The surface that this nanobody covered on an actinomycete acyl carrier protein was partly greasy and partly acidic. A helix offered valine and isoleucine side chains, followed by glutamates, and the neighbouring loops and short helical turns mixed further carboxylates with hydrophobic and polar groups.

Target sequence: MNTPWDSRFEALVMRHVELGRDGGLRPDDDLLSHGLDSIAIVELVVSLEETYGIEIPDERLSQQSFTTPGVLWSVVSGLLRPETSREGVA

Starting nanobody: EVQLVESGGGLVQPGRSLTLSCAASGFTFVLHAMGWYRQAPGKQRELVAAILADMLNYADSVKGRFTISRDNAKNSIYLQMNSLRPEDTALYYCARLKYDPGIGGLVWGQGTQVTVSS

This is the structural model for those sequences.
């Protein structure tokens, strides 16, 4: 539990990469070399928007945003309202 | 309401070219991620090309043969398909690549059929 993200983020990213080791997603994993290709990036973006209720503006979407989970999470988390992103829990 | 209308499909011989068009309405078209999916008979729908910000994305099966483009003045995207092969035969869908909670998924067009055969 030394990651800045919750299990939903990890599950979504892990669906698109093959890390080839035990253990969870680390902030410095190289996503692009482990299966996160151009098509997978599009699918992951749509899934993140659905899961977190966010709209990721195109200016935040660069190839560098998808290099590691740490960088990607910083993009996603920068669009969340702190701890209240699920305010309509019901 | 968001609407996407595909056109340009048809029956063509292998090795020929075809251009698909998708006219969008009902949303601010500017820079929204857009893409082309296809679904061959008996297969799952697959994303073949997308524009995401300034990145153009292609499935390996079409890389080098297909080109996606957009014309913001016409609220349209296009798919230029060169060197067509029989395995490109499919129903091609235009999509806005943004989750729409109102429909529980992506917004799709009706599709345009591309058939590649002798």
């Amino acid at each position: 539990m030394n990651t800045p993200w919750d299990s939903r983020f990890e599950a979504l990213v892990m669906r698109h990469v093959e890390l080839g080791r035990d253990g969870g997603l680390r902030p410095d994993d190289d996503l692009l070399s482990h299966g996160l290709d151009s098509i997978a990036i599009v699918e992951l973006v749509v899934s993140l928007e659905e899961t977190y209720g966010i709209e990721i503006p195109d200016e935040r979407l660069s190839q560098q945003s998808f290099t590691t989970p740490g960088v990607l999470w910083s993009v996603v988390s920068g669009l969340l309202r702190p701890e209240t992103s699920r305010e309509g829990v019901a | 309401e968001v609407q996407l209308v595909e056109s340009g499909g048809g029956l063509v011989q292998p090795g020929r070219s075809l251009t698909l068009s998708c006219a969008a309405s009902g949303f601010t078209f500017v820079l929204h991620a857009m893409g082309w999916y296809r679904q061959a008979p008996g297969k799952q729908r697959e994303l073949v090309a997308a524009i995401l910000a300034d990145m153009l994305n292609y499935a390996d099966s079409v890389k080098g043969r297909f080109t996606i483009s957009r014309d913001n003045a016409k609220n349209s995207i296009y798919l230029q398909m060169n060197s067509l092969r029989p395995e490109d035969t499919a129903l091609y869908y235009c999509a806005r690549l943004k989750y729409d909670p109102g429909i529980g998924g992506l917004v799709w067009g009706q599709g345009t059929q591309v058939t590649v055969s002798s």

All structures, and all verdicts on whether an edit helped binding, were computed rather than measured. Residues are numbered sequentially along each chain, without an antibody numbering scheme.

At the start, the binder's framework residue Leu47 and its CDR2 and CDR3 loops gathered around target Val42. CDR2 also reached from target Asp58 to Gln63, while CDR3 met target Val46, Glu49 and Glu50. Each step made an edit to the running best, initially this starting design.

The first step put tyrosine in place of Leu31, in the binder's CDR1, and predicted binding against the running best was a tie. Leucine had only grazed target Asp58, and the larger tyrosine did no more. Elsewhere, the backbone of binder Tyr99 gained a hydrogen bond to target Glu49, without evident benefit. The starting design stayed.

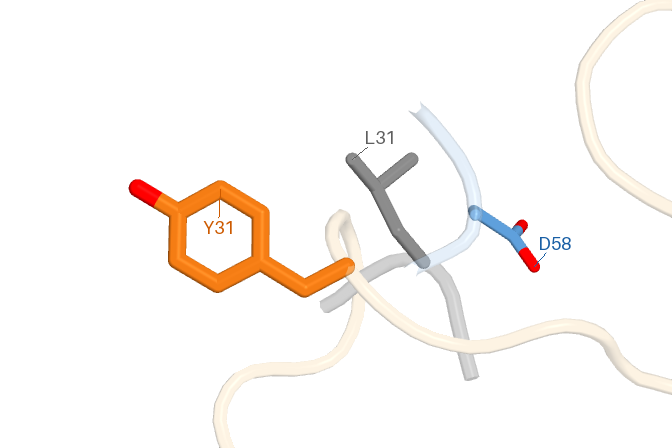
Tyrosine in place of Leu31 beside target Asp58, with the old side chain gray, the new one orange and the target blue. These views use one predicted model apiece and draw its polar contacts as dashes; the text goes by what most predictions agree on, which may be fewer bonds.

With methionine in place of Leu31, modelled binding was on par with that of the running best. The flexible methionine found no lasting contact with the target. Since leucine had hardly reached target Asp58, there was probably little to lose, and the edit was not kept.

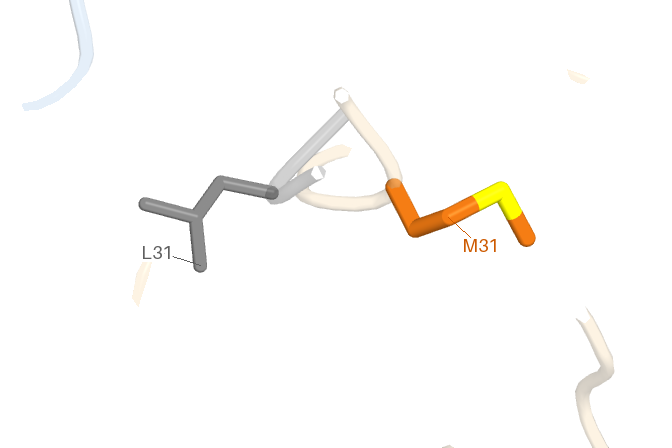
Methionine in place of Leu31, with the old binder laid onto the new pose and no target residue near enough to draw.

The variant with asparagine in place of Lys98, in CDR3, was predicted to be affinity-enhancing. Lysine had formed a salt bridge with target Glu49; asparagine hydrogen-bonded to that glutamate and rested against both it and target Glu55. Binder Leu31 also gained a backbone-to-backbone hydrogen bond with target Asp58, and binder Leu52 met target Val45 and Phe66. The shorter, neutral side chain may have let the loops settle closer. This variant became the running best.

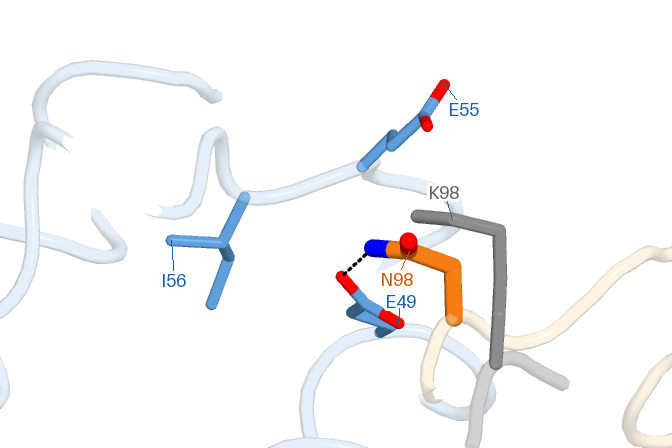
Asparagine in place of Lys98, with target Glu49, Glu55 and Ile56.

Phenylalanine in place of Tyr99, the next CDR3 residue, was a large loss for computed binding. Tyrosine had lain against target Glu49 and Glu50, with its backbone hydrogen-bonded to Glu49. The variant could not be placed reliably on the target, so its contacts were unknown. Only a hydroxyl had been removed, which suggests that this polar tip mattered on the acidic surface.

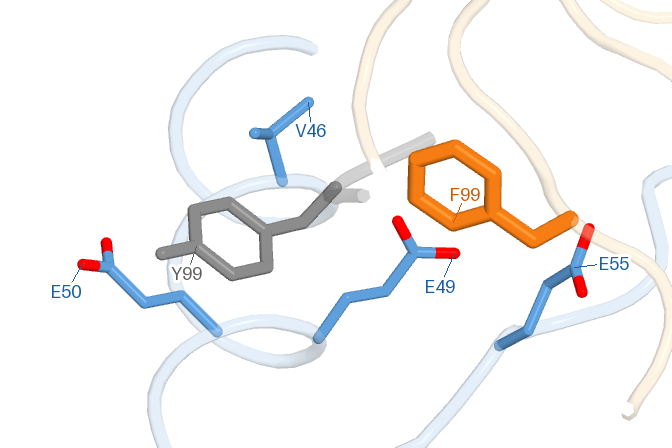
Phenylalanine in place of Tyr99, laid onto the earlier pose, with target Val46, Glu49, Glu50 and Glu55.

Setting arginine in place of Tyr99 gave a large predicted advantage to the running best. A positive charge might seem a natural partner for target Glu49 and Glu50, but no trustworthy binding arrangement emerged. Charge apparently could not stand in for the tyrosine that had rested on them.

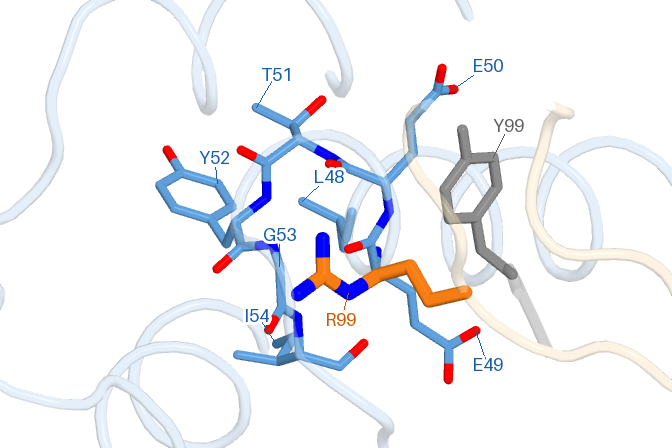
Arginine in place of Tyr99, laid onto the earlier pose, with the target stretch from Leu48 to Ile54.

After valine was put in place of Tyr99, expected binding was far worse than that of the running best. Again the model left the binder's position uncertain. A short, branched side chain presumably could not cover target Glu49 and Glu50 as tyrosine had. Together, these replacements suggested a need for both ring and hydroxyl, and Tyr99 stayed.

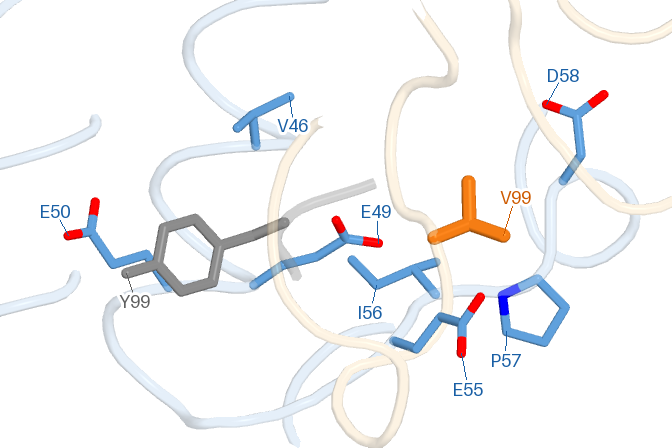
Valine in place of Tyr99, laid onto the earlier pose, with target residues including Val46, Glu49 and Glu50.

Histidine in place of Leu31 was computed to enhance affinity. It kept the backbone-to-backbone hydrogen bond with target Asp58 and added a hydrogen bond and close contact with target Glu59. Histidine can donate a hydrogen bond to a carboxylate, which leucine's side chain cannot, and this plausibly explained the gain. Binder Tyr99 also reached target Val46, while binder Asn57 left target Val42. His31 joined Asn98 in the running best.

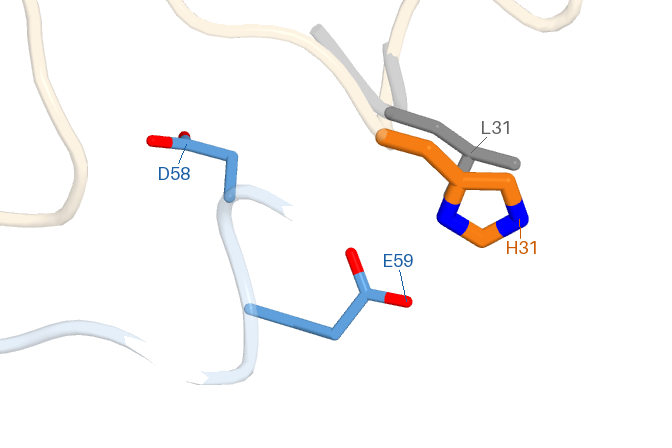
Histidine in place of Leu31, with target Asp58 and Glu59.

Arginine in place of His32, also in CDR1, was a large loss for predicted binding. Histidine had merely brushed target Glu55 and Asp58, whereas arginine formed a salt bridge with Glu55, and CDR2 picked up contacts with target Val42 and Ser62. But binder His31 lost its hold on both target Asp58 and Glu59. The new ion pair seems to have cost more next door than it returned, and His32 was retained.

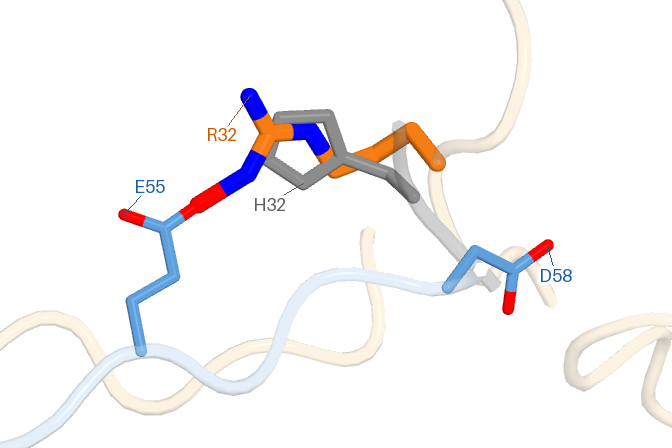
Arginine in place of His32, with target Glu55 and Asp58.

The next step put serine in place of Ala33 in CDR1, and the modelled advantage went to the running best. Alanine had scarcely met target Asp58; serine hydrogen-bonded to it, and CDR2 added contacts with target Val42, Asp58 and Ser62. Once more, however, binder His31 lost its bonds to target Asp58 and Glu59. Engaging the aspartate from a new direction may have shifted the loop, and the edit was dropped.

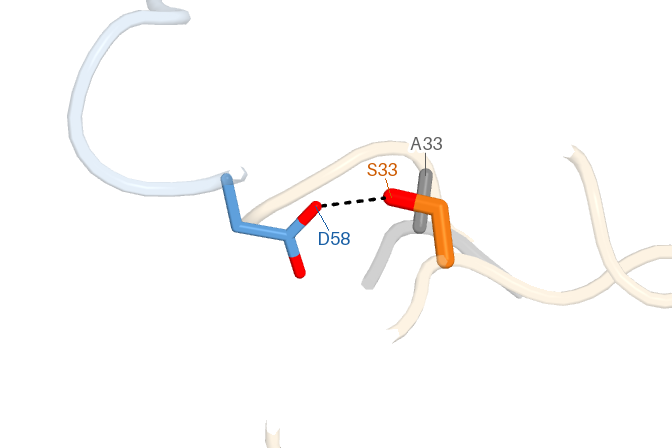
Serine in place of Ala33, with target Asp58.

With valine in place of His31, computed binding was far worse than that of the running best. The backbone bond to target Asp58 survived, but valine has no polar side-chain group, and the contacts with target Glu59 vanished. In CDR2, binder Asp54 lost its contacts with target Ser62 and Gln63, and binder Met55 left target Ile41. Histidine, which stayed, thus appeared to help seat more than its own loop.

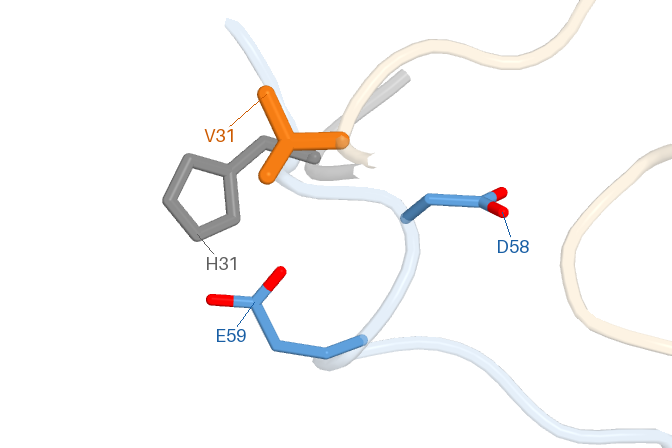
Valine in place of His31, with target Asp58 and Glu59.

The variant with lysine in place of Asn98, a return to the starting residue, was predicted to be strongly affinity-lowering. Lysine touched target Glu55 but gave up asparagine's hydrogen bond to target Glu49 without restoring the old salt bridge. Binder Asn57 regained target Val42, yet CDR2 lost contacts with target Asp58, Ser62 and Phe66. This supported the idea that a long side chain here disturbed the wider fit, and Asn98 remained.

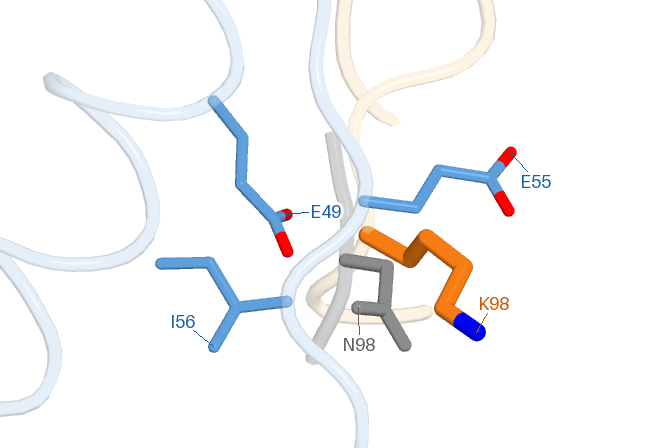
Lysine in place of Asn98, with target Glu49, Glu55 and Ile56.

Leucine in place of Asn57, in CDR2, was a gain for modelled binding. Asparagine had rested on target Ser38; leucine kept that contact and extended to target Ile41, while the backbone of binder Tyr58 gained a hydrogen bond to target Ser38. A hydrocarbon side chain probably suited the greasy isoleucine better than an amide did. Leu57 was carried forward with His31 and Asn98.

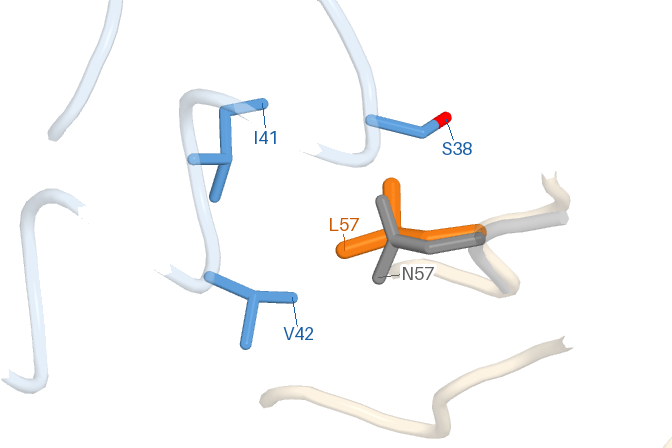
Leucine in place of Asn57, with target Ser38, Ile41 and Val42.

Arginine in place of His32 was then tried on this new background, and the predicted advantage lay with the running best. As before, a marginal contact became a salt bridge with target Glu55, and binder His31 let go of target Asp58 and Glu59. A new contact between binder Leu52 and target Val45 evidently did not compensate. The penalty was less severe this time, but the edit was again discarded.

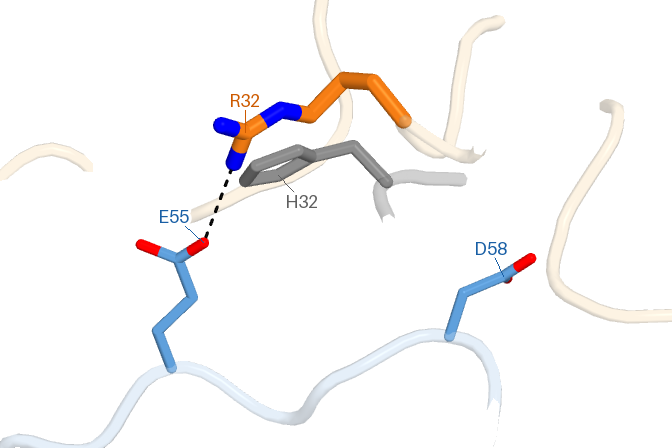
Arginine in place of His32, beside target Glu55 and Asp58.

Expected binding with arginine in place of Ala53, in CDR2, was far worse than that of the running best. Alanine had sat against target Leu61, with its backbone hydrogen-bonded to target Asp58. The variant settled into no dependable position, so its contacts could not be read. Where the binder's backbone came this close to the target, there was probably no room for a long, charged side chain, and Ala53 was kept.

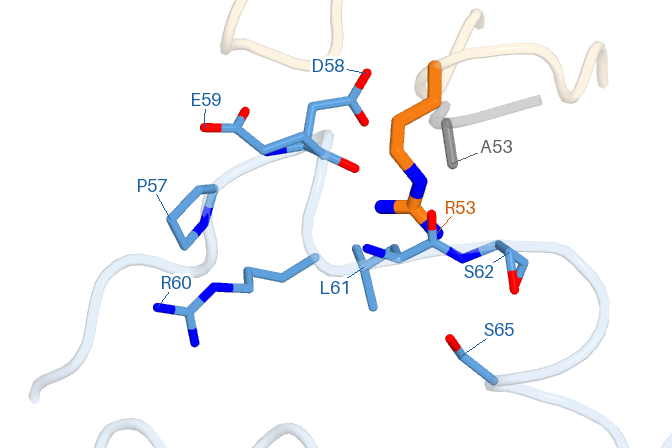
Arginine in place of Ala53, laid onto the earlier pose, with target residues including Asp58, Leu61 and Ser62.

The variant with arginine in place of Asn98 was modelled as strongly affinity-lowering. Locally the exchange looked attractive: asparagine's hydrogen bond gave way to salt bridges with target Glu49 and Glu55 and a hydrogen bond to the backbone of target Ile56. Binder Ala53 also settled against target Asp58, but binder His31 lost its bonds to target Asp58 and Glu59. As with lysine, fitting a long cation here seemed to unseat another loop, so asparagine stayed.

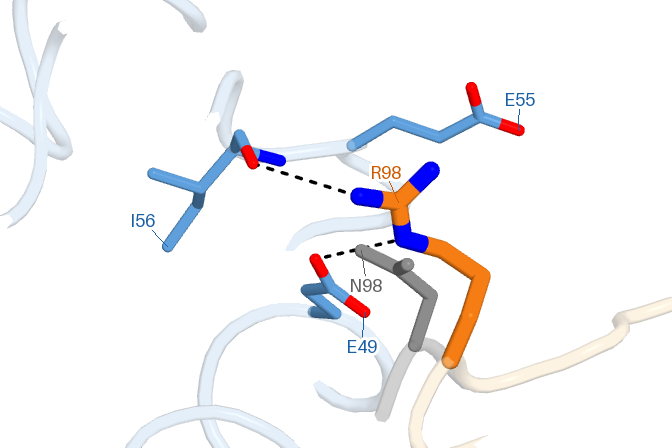
Arginine in place of Asn98, with target Glu49, Glu55 and Ile56.

Phenylalanine in place of Leu106, in CDR3, was predicted to be binding-neutral. Leucine had touched target Val46, and the broader ring covered both Val46 and Val42. Binder Leu47, however, lost its own contact with target Val42. One hydrophobic contact seemed simply to have replaced another, and the running best kept Leu106.

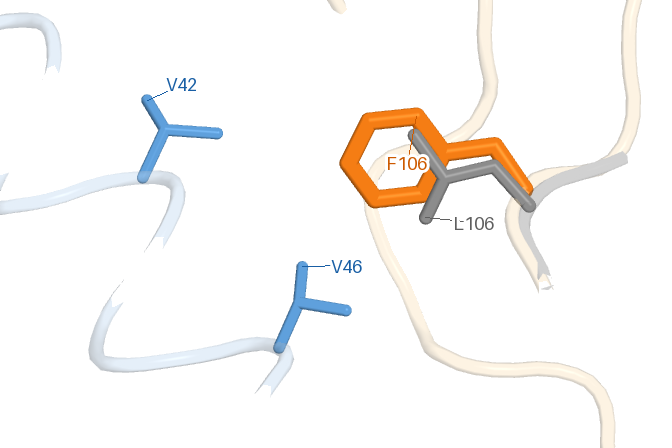
Phenylalanine in place of Leu106, with target Val42 and Val46.

The best design overall carried histidine in place of Leu31, leucine in place of Asn57 and asparagine in place of Lys98. It was predicted to bind far better than the starting nanobody, and its interface was modelled with confidence.

Final nanobody: EVQLVESGGGLVQPGRSLTLSCAASGFTFVHHAMGWYRQAPGKQRELVAAILADMLLYADSVKGRFTISRDNAKNSIYLQMNSLRPEDTALYYCARLNYDPGIGGLVWGQGTQVTVSS

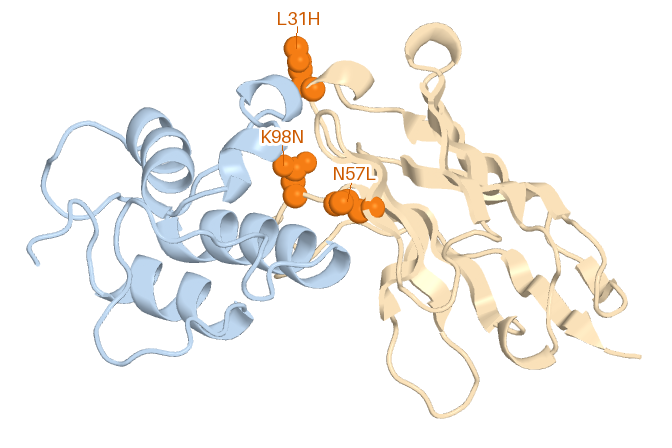
The whole final complex, with the target pale blue, the binder pale orange and the side chains of His31, Leu57 and Asn98 as orange spheres.

On the acidic part of this target, the predictions favored well-fitted hydrogen bonds over added positive charge. They preferred histidine at binder position 31, reaching target Glu59 while its backbone held Asp58, and a short, neutral asparagine at position 98, against target Glu49 and Glu55. Position 99 appeared to need tyrosine, hydroxyl included, beside target Val46, Glu49 and Glu50.

On the greasy part, they favored leucine at binder position 57, against target Ser38 and Ile41, and a small alanine at position 53, next to target Leu61. Binder Leu47, Leu97 and Leu106 covered target Ile39, Val42 and Val46, and binder Leu52 and Met55 shared target Phe66. Of these five positions only 106 was varied, and a larger ring there brought no computed gain.

The predictions argued against arginine at binder positions 32, 53, 98 and 99, and lysine at 98, however inviting the nearby carboxylates looked. They also disfavored any new bond, even that of a small serine at position 33, that came at the expense of binder His31's hold on target Asp58 and Glu59.